Mutating a minibinder against a TIGR02450 family Trp-rich protein

A tryptophan in a loop near the C terminus was the most distinctive residue of the site on this target, a TIGR02450 family Trp-rich protein. The site also took in strands bearing a mix of aliphatic, polar and charged side chains. None of the binders below was made or assayed; their structures and binding effects are all predictions.

Target sequence: MHLPARNPLSANKLLNSKWTAALPVNKEKHFIVIKVIEPDTPGAPVTEVELQAVHSQRIQTLPWRALRDASVWRQGWV

Starting minibinder, 82 residues: SEEEEEKYELYERLLEEVAKEMGLKVKSIERFQAGPLIRILRVKLYRPNRRRYVKIVIVIYPESTEEEVRELIRNRLRRVLQ

Each mutant was built on the best design up to that point, called the parent, and compared with it. All mutations were in the binder.

The first mutant combined R52L and R76E. Binder Arg52, on strand 3, had formed a salt bridge with target Glu38, while Arg76, on helix 2, lay against target Ile34. Predicted affinity was far lower, and no reliable bound pose emerged. Losing the bridge and putting a carboxylate beside a hydrophobic residue could both have hurt.

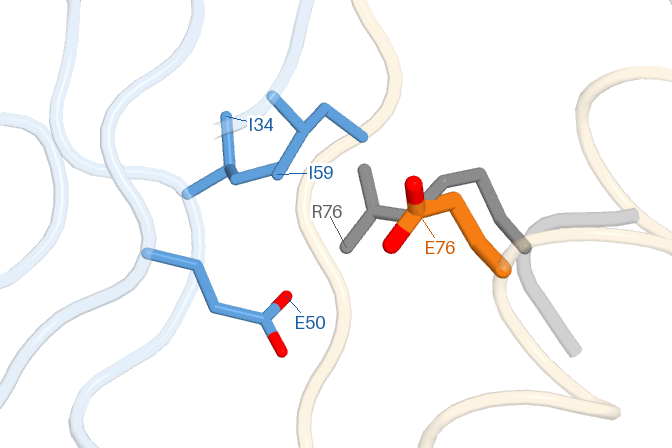
R76E overlaid on the parent's pose, with the old side chain in gray, the new one in orange, and target Ile34, Glu50 and Ile59 in blue. The close-ups each come from a single predicted structure, whose polar contacts are dashed; the text counts only contacts that most of the models share.

R76E was then paired with R79K, changing the helix arginines that touched target Ile34 and bridged to target Glu50, respectively. This was computed to be strongly unfavorable, and the binder could not be placed with confidence. Lysine kept the positive charge, making the reversal at 76 the likelier culprit, though it was never isolated.

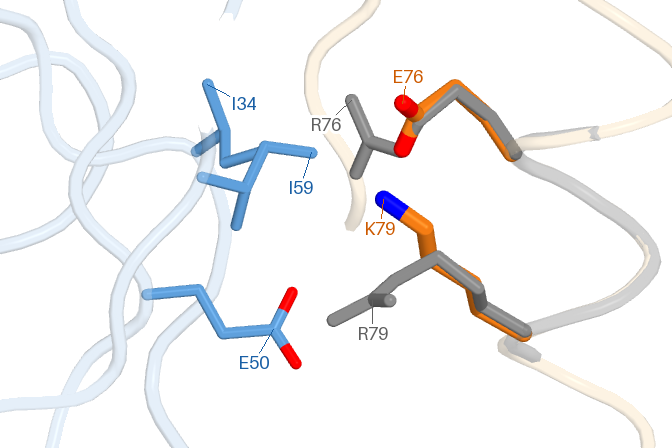
R76E and R79K overlaid on the parent's pose, near target Ile34, Glu50 and Ile59.

F32R and I56E replaced a phenylalanine that grazed target Asn16 and a strand 3 isoleucine that rested on target Lys35. The mutant was far inferior by the score and had no dependable pose. Glutamate beside lysine might look attractive, but the isoleucine may have been using the lysine's hydrocarbon stem.

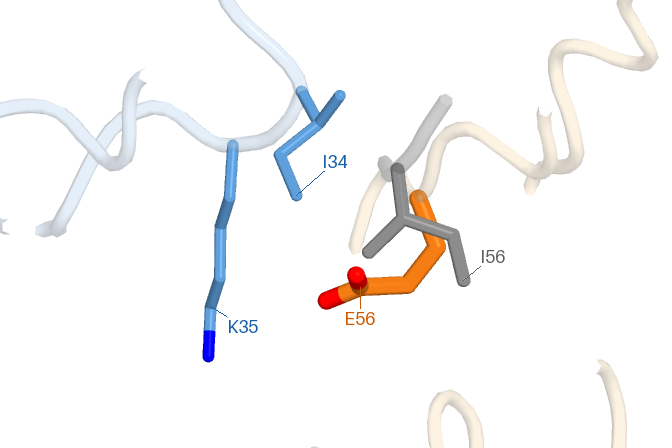
I56E overlaid on the parent's pose, beside target Ile34 and Lys35.

A34V enlarged the strand 1 alanine that sat against target Trp77, and R76S shortened the arginine covering target Ile34. The pair was predicted to be deleterious. Valine still met the tryptophan, but serine made no lasting contact, suggesting that the cost lay in uncovering the isoleucine.

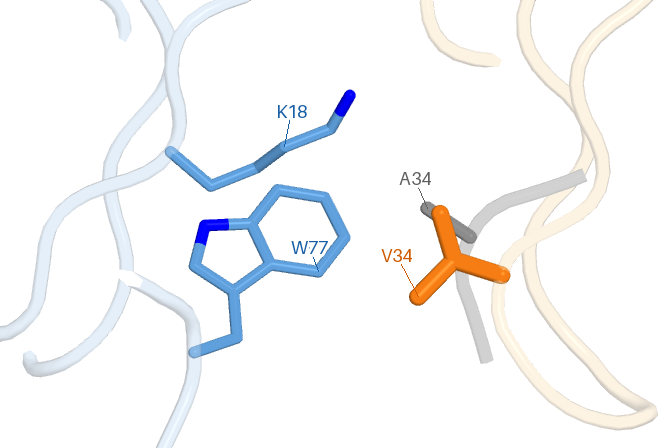
A34V with target Lys18 and Trp77.

Next came R52Y with I56E, at the binder's contacts with target Glu38 and Lys35. Predicted affinity was much lower, and the binding mode was uncertain. Both mutants containing I56E had fared badly, although the loss of the arginine's charge could also explain this one.

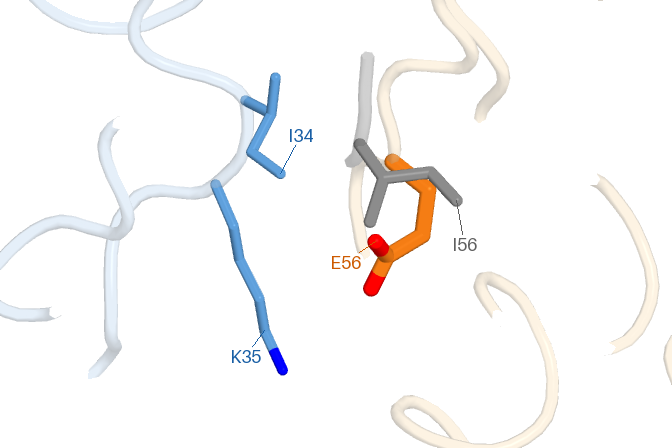
I56E superimposed on the parent's pose, with target Ile34 and Lys35.

F32Y added a hydroxyl near target Asn16, while Y61E replaced a loop tyrosine that contacted target Val54 and Gln57 and hydrogen-bonded to the Val54 backbone. Together they were computed to be highly unfavorable. Binder Tyr32 brushed the asparagine much as before, but Glu61 only skimmed target Val54 and His55. A charge probably suited that partly nonpolar spot poorly.

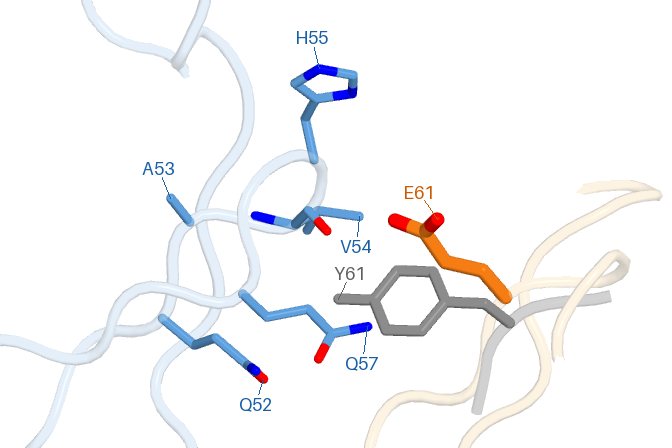
Y61E with target Gln52, Val54, His55 and Gln57.

K55W and V57F put aromatic rings on strand 3. Binder Lys55 had touched target Leu15, and Val57 had nestled among target Leu15, Asn16 and Ile34, sharing a backbone hydrogen bond with the last. The mutant was predicted to be severely deleterious, and it gave no convincing complex. The rings may have been too bulky to let the backbones pair.

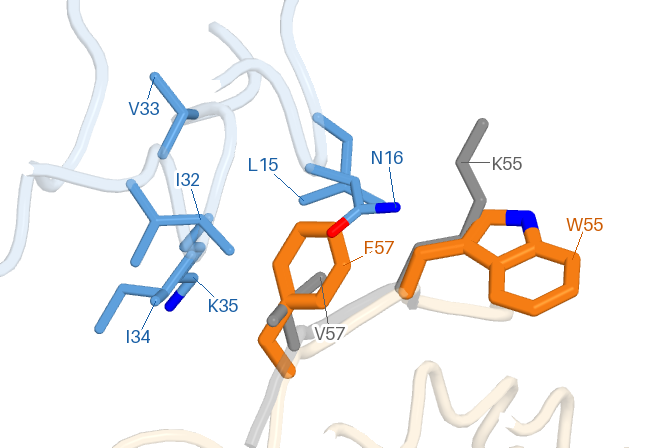
K55W and V57F overlaid on the parent's pose, near target Leu15, Asn16 and Ile34.

V57L and R76F changed two binder residues that both leaned on target Ile34. The result was far inferior by the score, with no trustworthy pose. Leucine lacks valine's strand-favoring beta branch and phenylalanine lacks arginine's flexibility, so shape may have mattered more than hydrophobicity.

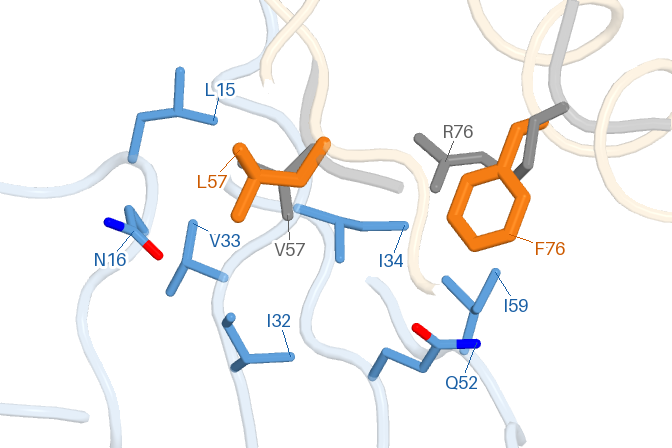
V57L and R76F with target Leu15, Asn16, Ile34 and Ile59.

I56L and R76T altered the side chains lying on target Lys35 and Ile34, respectively. Predicted affinity was far lower, and the binder's placement was unresolved. Threonine was perhaps too short to stand in for arginine, and leucine may have supported the strand less well.

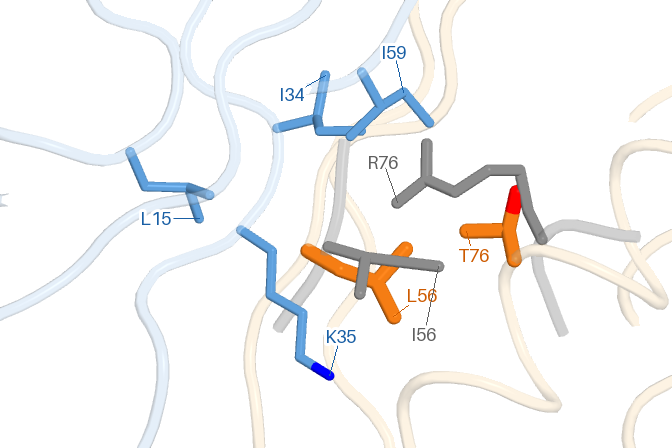
I56L and R76T with target Leu15, Ile34, Lys35 and Ile59.

R52H replaced the salt-bridge partner of target Glu38, and I56V trimmed one carbon from the residue against target Lys35. The combination was computed to be very unfavorable. With no reliable pose, the contacts could not show whether the lost charge or the reduced packing was responsible.

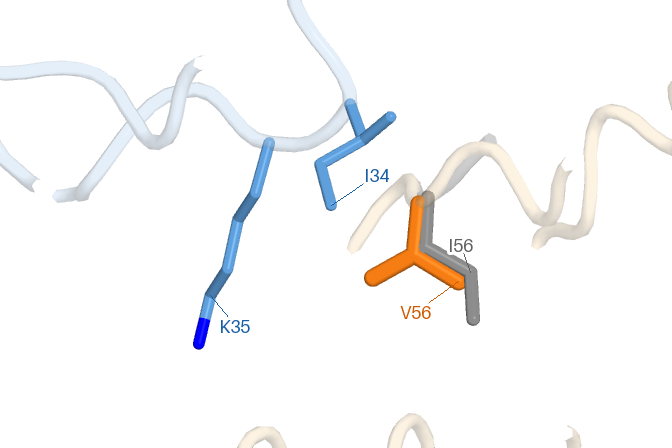
I56V beside target Ile34 and Lys35.

V57A shrank the valine amid target Leu15, Asn16 and Ile34, while L72Y enlarged a helix 2 leucine that just reached target Gln57. This mutant was predicted to be strongly deleterious and lacked a well-defined binding mode. Alanine probably left a gap, and the tyrosine may have added crowding.

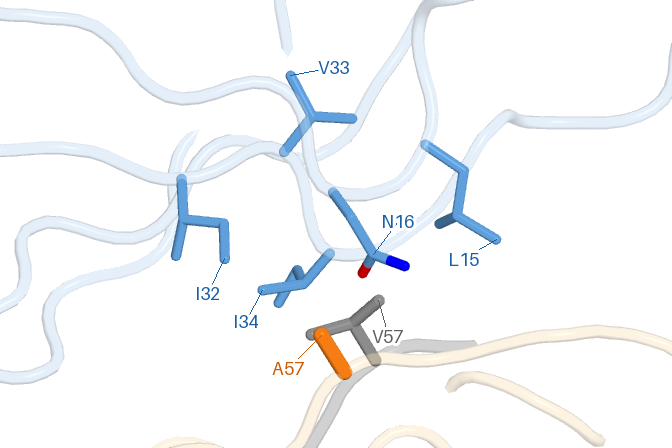
V57A with target Leu15, Asn16 and Ile34.

V57T and V59A changed that same valine and its strand neighbor, which had rested on target Ile32. By the score the mutant was greatly inferior, and no credible pose was found. Threonine kept valine's shape but added polarity, and alanine removed bulk, so both plausibly eroded the strand's hydrophobic face.

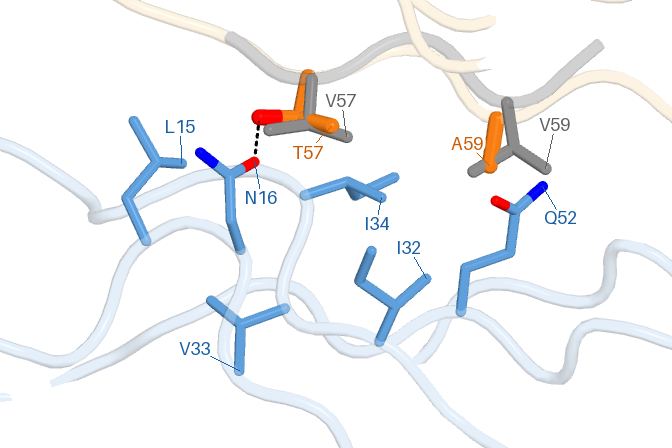
V57T and V59A with target Leu15, Asn16, Ile32 and Ile34.

R42Y and L72I replaced a strand 2 arginine lying on target Leu15 and the leucine that grazed target Gln57. Predicted affinity was higher, and this mutant became the parent. Binder Tyr42 contacted both Leu15 and Asn16 of the target, while Ile72 made no persistent contact. The ring's wider coverage may have helped, but so might an effect of Ile72 within the binder.

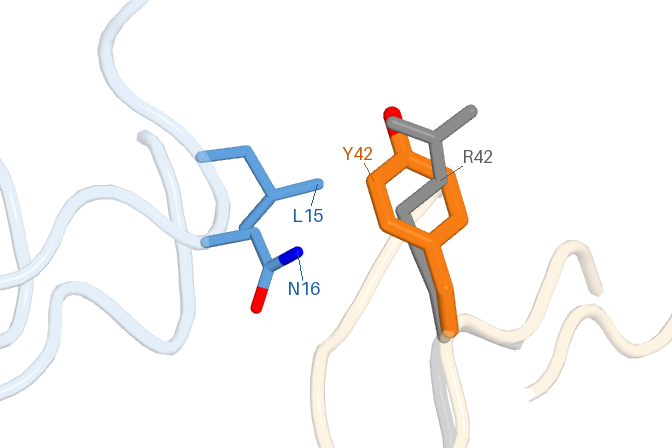
R42Y with target Leu15 and Asn16.

L37P and Y61P introduced prolines into binder loops. Leu37 had no steady partner, whereas Tyr61 had engaged target Val54 and Gln57. The pair was computed to be favorable and was carried forward. Pro37 had no steady partner either, and Pro61 only brushed target Gln57, with the hydrogen bond gone. Elsewhere, binder Arg79 gained contact with target Ile59, and binder Lys55 left target Leu15. The tyrosine was therefore dispensable here, perhaps because the prolines stiffened the loops in a way that glutamate had not.

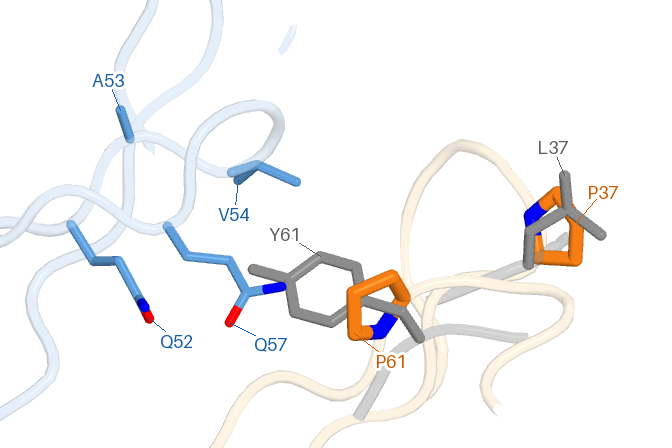
L37P and Y61P with target Gln52, Ala53, Val54 and Gln57.

V59L and R79L changed the valine on target Ile32 and the arginine that now met both target Glu50 and Ile59. The mutant was inferior by the score. Binder Leu59 lay against target Val54 instead, and Leu79 only skimmed target Lys35 and Ile59. The lost salt bridge and the displaced packing were both plausible causes.

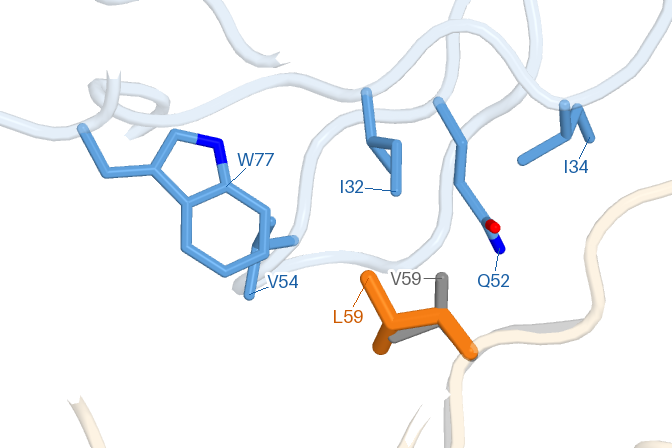
V59L with target Ile32, Ile34, Val54 and Trp77.

A34E and V57A altered the alanine against target Trp77 and the valine among target Leu15, Asn16 and Ile34. Predicted affinity was much lower. Binder Glu34 traded the tryptophan for target Lys18. Ala57 kept its backbone hydrogen bond and contact with target Ile34 but lost its other partners, and binder Tyr42 lost target Asn16. Backbone pairing apparently could not compensate for the missing side-chain packing.

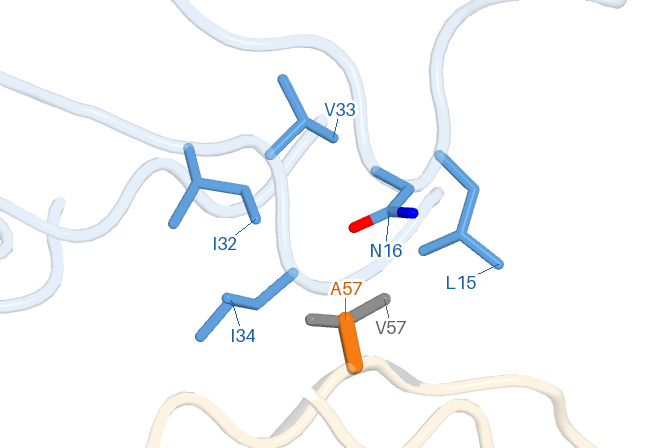
V57A with target Leu15, Asn16, Ile32 and Ile34.

I38L and Y42K both lay on strand 2, where Ile38 had touched target Val54 and Trp77, and Tyr42 had covered target Leu15 and Asn16. They were predicted to be beneficial and were kept. Leu38 retained the same partners, while Lys42 contacted only target Leu15. The contacts did not explain the gain, though leucine may have fitted the tryptophan more snugly.

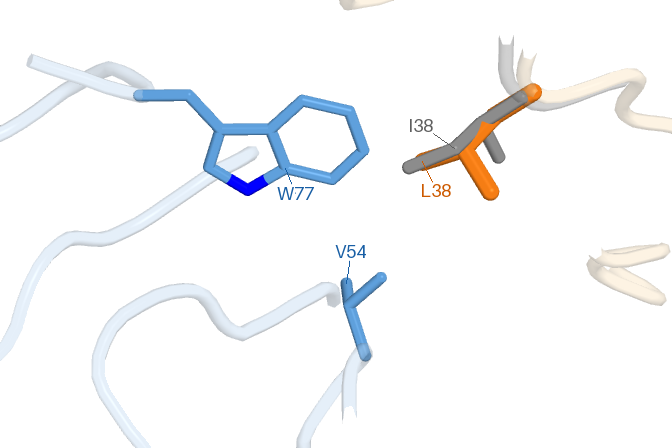
I38L with target Val54 and Trp77.

That mutant was the best design overall. It carried L37P, I38L, R42K, Y61P and L72I relative to the start, its interface was modelled with confidence, and its predicted affinity was far higher than the starting design's.

Final sequence: SEEEEEKYELYERLLEEVAKEMGLKVKSIERFQAGPPLRILKVKLYRPNRRRYVKIVIVIPPESTEEEVREIIRNRLRRVLQ

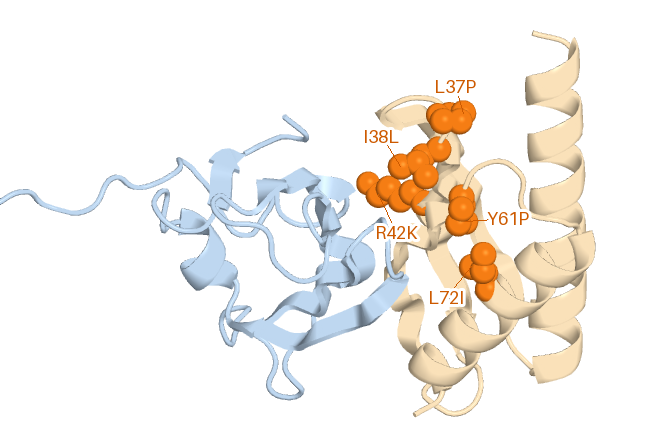
The final complex, with the target in pale blue, the binder in pale orange, and side chains that differ from the start as orange spheres.

Because the mutations came in pairs, the preferences of single positions remained inferences. The predictions favored a binder strand hydrogen-bonded to the backbone of target Ile34 and lined with beta-branched hydrophobic residues: Ile56 against target Lys35, Val57 among target Leu15, Asn16 and Ile34, and Val59 on target Ile32. Target Trp77 was best served by nonpolar partners, binder Ala34 and Leu38. From the helix, the predictions favored long arginines, with Arg76 over target Ile34 and Arg79 reaching target Glu50 and Ile59. Binder position 42 reached target Leu15 with arginine, tyrosine or lysine, and prolines suited loop positions 37 and 61.

The changes to avoid, as computed, were acidic residues at binder positions 34, 56, 61 and 76, altered size, branching or polarity at 56, 57 and 59, and replacement of the arginines at 52, 76 and 79.